The target is a gamma-glutamylcyclotransferase AIG2-like domain-containing protein from Bacillota.

Target sequence: MIKHVFVYGTLMSGLANHHVLKPYIKAIEPAKTAGRIYHLPYGYPAYCDDDGNGEVTGELVELKDIDQALVSLDQLEDYFGPGCANNLYDRIVRPVIAADGRIVDAYIYAWHDRESLAVLGELVPGGDWREYIRNVSAPPWRLG

Starting minibinder sequence: LSEAERKARLARAIADLARRALDKMERYLEQGRDFDDFQERAAENLLALIPDYEDLREEFRRLKERRRRRRAQ

Structure prediction before any mutation:
């Protein structure tokens, strides 16, 4: 039974959507998983597992009230169910490495339309959204 | 792809994302919920990149007005 979620963007502690997750947090800790994240024109990131290439820095969250937590998170991420062509993100399971070296299977929301990242996405160097947004002085997607 | 083709693909992809974002904001209002400032900012970021899509901008203004009226009750 999967009872953890890995978050890598706006759901992380201190960031704009953390409040959606906060009622359901039993425990939260720094963690990493394989893959890459991309900056989207929305102003938030998209994860792609990229066949195990790359590294993403984020937070591993043990959930309480997991059925309700997943309803809230799925709604935020526009995940409507497995195999739905209309999904914005897909909820998948990935191994996540906790700070103490434990490997935990966790849910992660991955961008559904991978091919669109070639057009829409800008790679976040180093896979660390918190560090990336701290160093961006101008929004990369703003038009003049 | 040529630069013109890349730019056109980008604009269409952004417009599709914008339509999805506005549809989501409308779904929230139909459920009796407010879309929050983050959702509004995300839609605004997308629309700023495609200024020629006037129908989408008009829909965005309409949704913001609906939320404003709802909050004022």
């Amino acid at each position: 039974m999967i009872k953890h979620v890995f978050v890598y963007g706006t759901l992380m502690s201190g960031l704009a959507n953390h409040h959606v997750l906060k009622p359901y947090i039993k425990a939260i800790e720094p963690a990493k998983t394989a893959g890459r994240i991309y900056h989207l024109p929305y102003g938030y990131p998209a994860y792609c597992d990229d066949d195990g290439n790359g590294e993403v820095t984020g937070e591993l969250v043990e959930l309480k009230d997991i059925d309700q937590a997943l309803v809230s998170l799925d709604q935020l991420e526009d995940y409507f169910g497995p195999g739905c062509a209309n999904n914005l993100y897909d909820r998948i399971v990935r191994p996540v490495i906790a700070a103490d070296g434990r490997i935990v299977d966790a849910y992660i929301y991955a961008w559904h339309d991978r091919e669109s990242l070639a057009v829409l996405g800008e790679l976040v160097p180093g896979g660390d959204w918190r560090e990336y947004i701290r160093n961006v002085s101008a929004p990369p997607w703003r038009l003049g | 792809l040529s630069e013109a083709e890349r730019k056109a693909r980008l604009a269409r992809a952004i417009a599709d994302l914008a339509r999805r974002a506005l549809d989501k904001m409308e779904r929230y209002l139909e459920q009796g919920r407010d879309f929050d400032d983050f959702q509004e900012r995300a839609a605004e970021n997308l629309l700023a990149l495609i200024p020629d899509y006037e129908d989408l901008r008009e829909e965005f203004r309409r949704l913001k007005e609906r939320r404003r009226r709802r909050r004022a009750q």

Nothing here is measured: all structures and outcomes are computed predictions.

The first trial makes R9K, K24Q and N45H in the starting design, which is the template until a better design replaces it. The complex is predicted to form far less readily. In the template, binder Lys24 on helix 1 forms a salt bridge with target Asp78 and hydrogen-bonds to the target backbone at Gln75 and Leu76. Glutamine lacks the charge for that bridge, but the variant has no reliable pose in which to check this explanation.

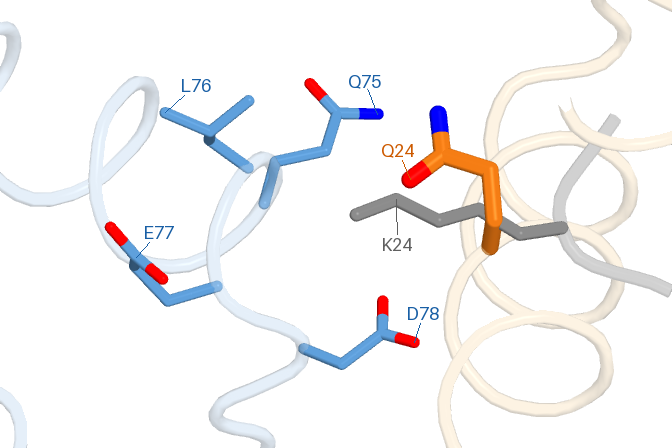
K24Q near target Gln75, Leu76 and Asp78, laid onto the template's pose, with the old side chain gray, the new one orange and target residues blue. The close-ups each come from a single predicted structure, whose polar contacts are dashed; the description keeps to bonds found in a majority of the models.

With R20L and F38T, the design is predicted to fall far short of the template. Binder Arg20 normally hydrogen-bonds to the backbone of target Asn86, while binder Phe38 on helix 2 rests against target Thr10, Ala16, Asn17 and Tyr44. Leucine's side chain cannot donate that bond and threonine offers less surface, which may be why no clear binding position emerges.

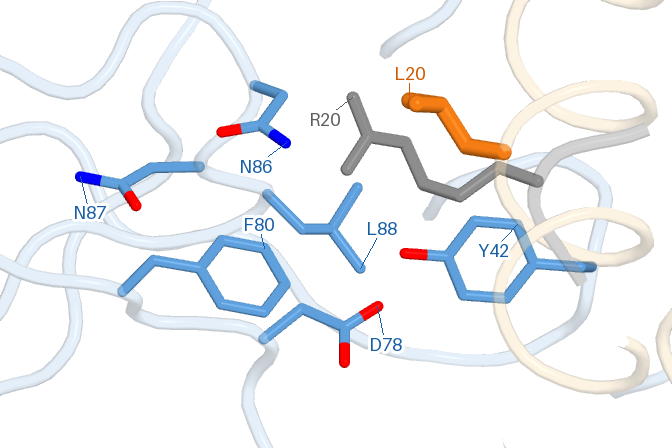
R20L near target Asp78, Asn86 and Leu88.

Bearing R9Y, A13D and L49D, the binder is expected to bind much less strongly. Its placement is uncertain, but in the template Ala13 meets target Leu120, and Leu49 meets target Trp141 and Leu143. Pressing aspartates against such nonpolar groups would probably strip water from their charges without compensation.

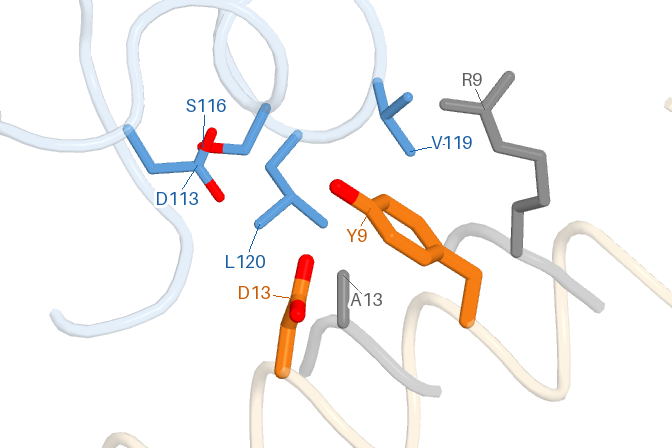
A13D and R9Y near target Ser116, Val119 and Leu120.

R20K, K24P and L46M leave a far weaker predicted binder, with no dependable pose. Proline is a plausible cause, since it removes the binder amine that pairs with target Asp78 and tends to disrupt helices. The trial does not separate it from the two milder mutations.

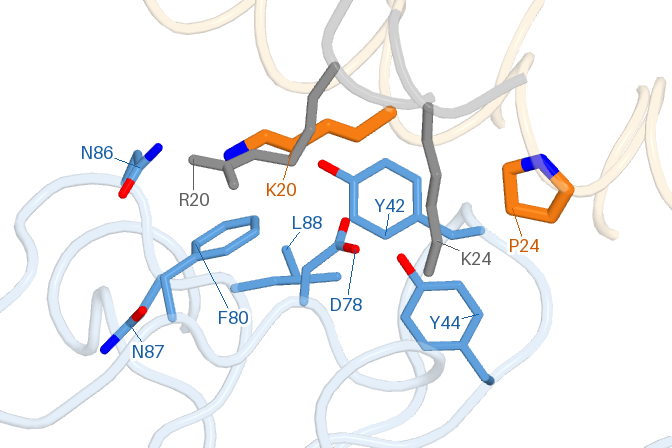
R20K and K24P near target Asp78, Asn86 and Leu88.

If L10R and R41Q are made, the binder is predicted to bind better. Binder Leu10 lies against target Val119 and Leu120, whereas Arg10 hydrogen-bonds to the Val119 backbone, and binder Arg20 gains a salt bridge with target Asp78. These polar links may explain the gain. Position 41 has no lasting target contact before or after, though an indirect effect is possible. Both mutations enter the template.

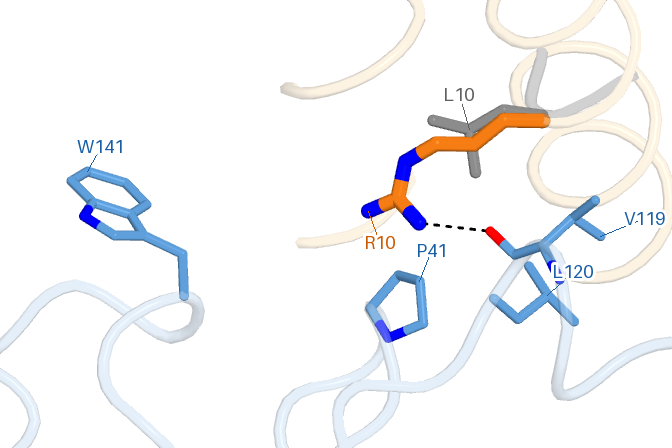
L10R near target Pro41, Val119 and Leu120.

When the new template undergoes R20M, A42S and L49E, the complex is expected to form less readily. Binder Met20 still touches target Leu88 but gives up arginine's bonds to Asp78 and Asn86, suggesting that a long side chain alone is not enough. On helix 2, the more polar Ser42 and Glu49 only graze target Tyr42 and Pro41, respectively, where their predecessors pack.

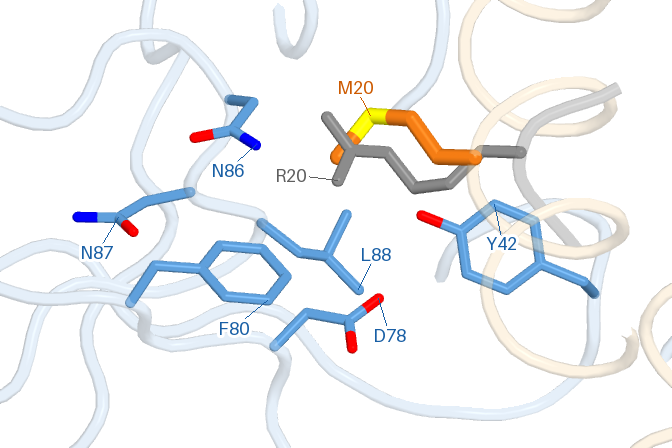
R20M near target Asp78, Asn86 and Leu88.

The set I14Y, A21Q and F38L is computed to underperform the template by a wide margin. Binder Leu38 no longer reaches target Thr10, Arg20 loses its bridge to target Asp78, and Lys24 loses its bond to target Gln75. Yet binder Tyr14 adds contact with target Leu120, and binder Gln31 and Arg33 gain bonds to Gln75, so the contacts only partly explain the drop.

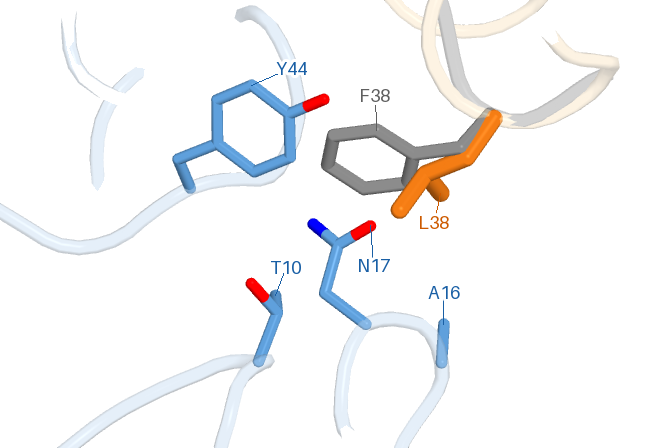
F38L near target Thr10, Ala16, Asn17 and Tyr44.

Carrying K24M, F38M and N45F, the binder is modelled as binding far less strongly and cannot be placed reliably. Methionine cannot reproduce the polar bonds of binder Lys24, nor phenylalanine the hydrogen bond from binder Asn45 to the backbone of target Tyr42. Losing these directional contacts may leave both helices poorly anchored.

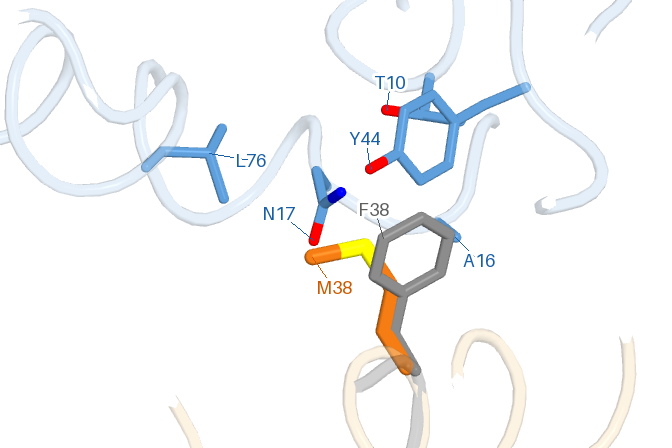
F38M laid onto the template's pose, near target Ala16, Asn17 and Tyr44.

A21G, F38H and L46Y make for a much weaker binder in the prediction. Binder His38 keeps none of phenylalanine's steady contacts, and Gly21 loses a light touch on target Tyr42 and may loosen helix 1. Binder Tyr46 trades target Pro41 and Tyr42 for packing and a hydrogen bond with Tyr44, which apparently does not compensate.

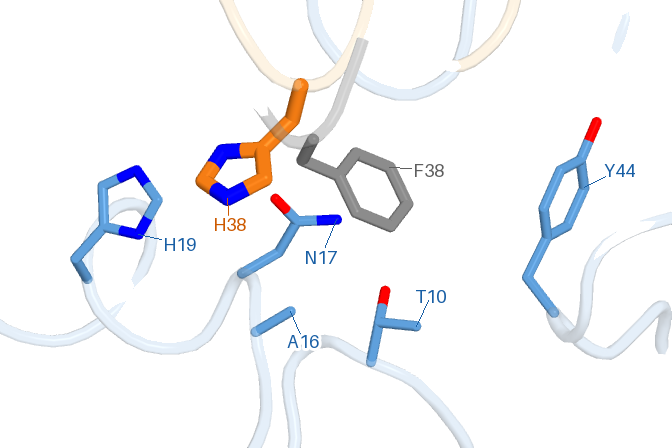
F38H near target Ala16, Asn17 and Tyr44.

If K24R, R33Y and F38I are introduced, predicted binding is far worse. Binder Arg24 preserves the salt bridge with target Asp78 but not the backbone bonds to Gln75 and Leu76, so charge may be only part of what lysine supplies. Binder Ile38 also loses steady contact with the target, and Tyr33 in the binder's loop makes none.

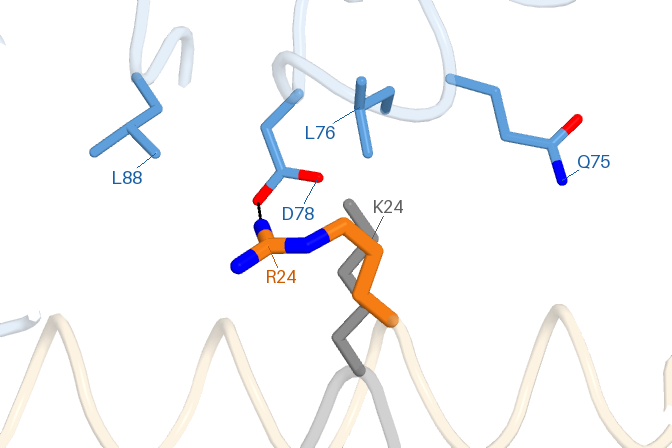
K24R near target Gln75, Leu76 and Asp78.

After L17Y and A21L, the complex is predicted to form much less readily, and its arrangement is unclear. In the template, binder Leu17 nestles among target Tyr42, Trp111 and Leu120, while Ala21 just brushes the same tyrosine. Enlarging both side chains may overcrowd this hydrophobic patch.

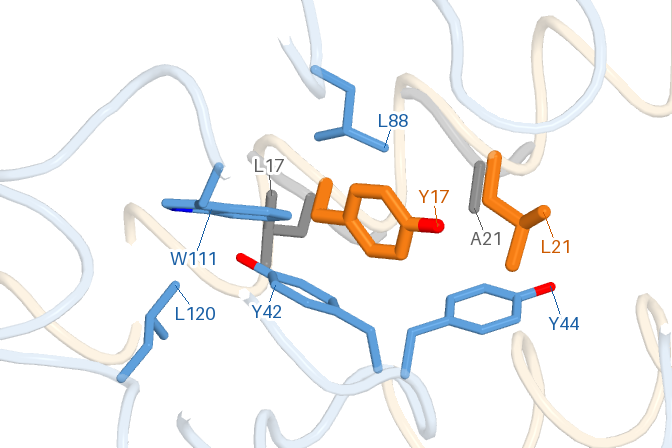
L17Y and A21L near target Tyr42, Trp111 and Leu120.

The pair A13R and R33N ranks far below the template in the prediction, without a trustworthy pose. Binder Arg33 has only a glancing contact with target Gln75 to lose, so suspicion falls on position 13. Like aspartate earlier, arginine there would put a charge beside target Leu120.

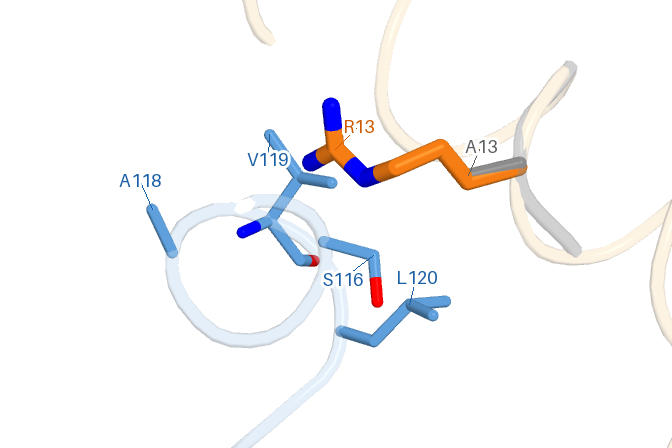
A13R laid onto the template's pose, near target Ser116, Val119 and Leu120.

Bearing A13L, L17I and R20K, the binder is predicted to bind more strongly. Where alanine meets only target Leu120, binder Leu13 spreads across Glu115, Ser116, Val119 and Leu120. Binder Ile17 keeps target Tyr42 and Trp111, and binder Arg10 and Ile14 now also reach Leu120. This broader packing plausibly outweighs the loss of position 20's hydrogen bonds to target Asn86 and of the bridges from positions 20 and 24 to target Asp78. All three mutations join the template.

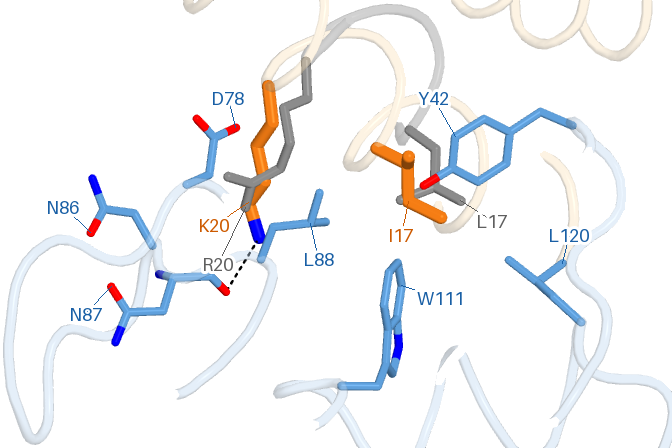
R20K and L17I near target Tyr42, Asn86, Leu88 and Trp111.

K20R and A21L leave the design a far weaker predicted binder. Binder Arg20 regains its bonds to target Asp78 and Asn86, although binder Arg27 loses its own bridge to Asp78, and Leu21 finds no steady partner. The contacts do not explain so large a decline. Since earlier templates tolerate Arg20, Leu21 is the likelier cause.

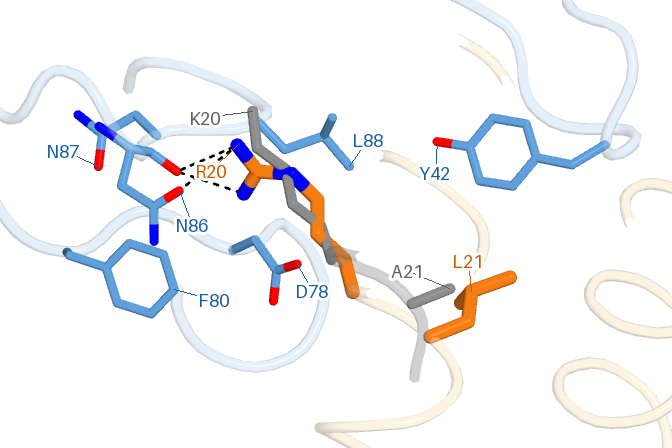
K20R and A21L near target Tyr42, Asp78 and Asn86.

If R9Q, K20R and F38V are made, the binder is expected to bind better. Binder Gln9 settles against target Val119, which arginine only skims, and Arg20 again bonds to the backbone of target Asn86. The smaller Val38 keeps target Ala16 and exchanges Thr10, Asn17 and Tyr44 for His19, so an aromatic ring appears dispensable here. Binder Lys24 recovers its bonds to target Gln75 and Asp78 as binder Arg27 loses its bridge. No single mutation can take the credit, and all three pass into the template.

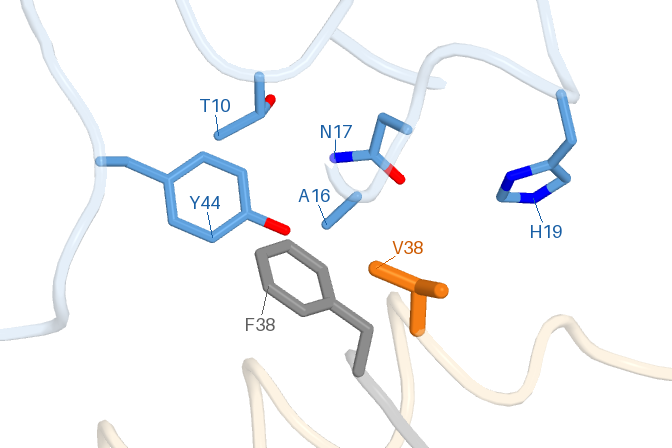
F38V near target Ala16, His19 and Tyr44.

When the binder undergoes R20S, V38I and L49M, the complex is predicted to form far less readily, with no well-defined pose. Serine is probably too short to reach target Asn86 and Leu88 as arginine does. Isoleucine may also fit less well than valine against target Ala16 and His19. The template is retained.

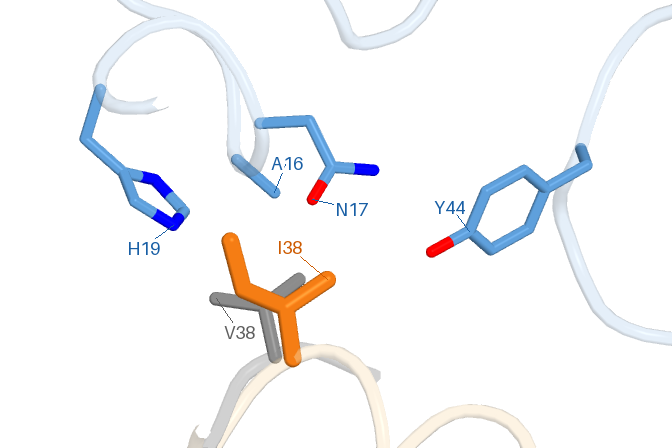
V38I laid onto the template's pose, near target Ala16 and His19.

The best design overall carries R9Q, L10R, A13L, L17I, F38V and R41Q, with arginine restored at position 20. It is predicted to be far better than the starting design, and its interface is modelled with confidence.

Final sequence: LSEAERKAQRARLIADIARRALDKMERYLEQGRDFDDVQEQAAENLLALIPDYEDLREEFRRLKERRRRRRAQ

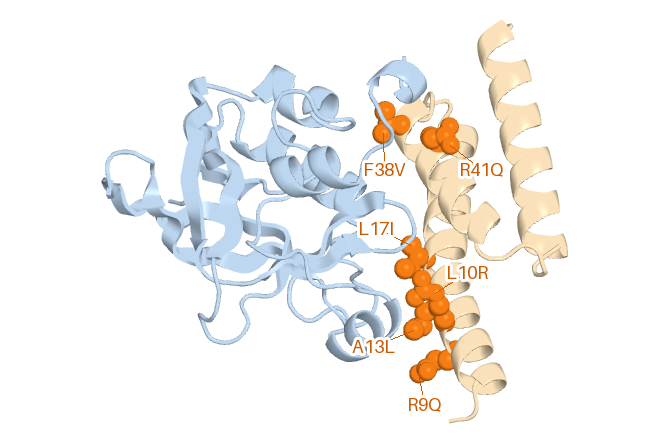
The final complex, with the target pale blue, the binder pale orange and side chains that differ from the start as orange spheres.

Against this target, the predictions favor an aliphatic face on helix 1, with binder Leu13, Ile14 and Ile17 covering target Val119, Leu120, Tyr42 and Trp111. Long, positively charged side chains flank that face and bond to the target backbone: Arg10 to Val119, Arg20 to Asn86, and Lys24 to Gln75 and Leu76. Lys24 also pairs with target Asp78, and lysine can serve at position 20. On helix 2, they favor binder Val38 against target Ala16 and His19, with phenylalanine also workable at that position, and binder Asn45, Leu46 and Leu49 around target Tyr42.

The predictions disfavor charge at binder position 13, acidic residues at 49, uncharged residues at 20, and replacement of Ala21 or Lys24. Even similar hydrophobic residues may not be interchangeable at 38. Because every trial combines mutations, each of these preferences remains an inference.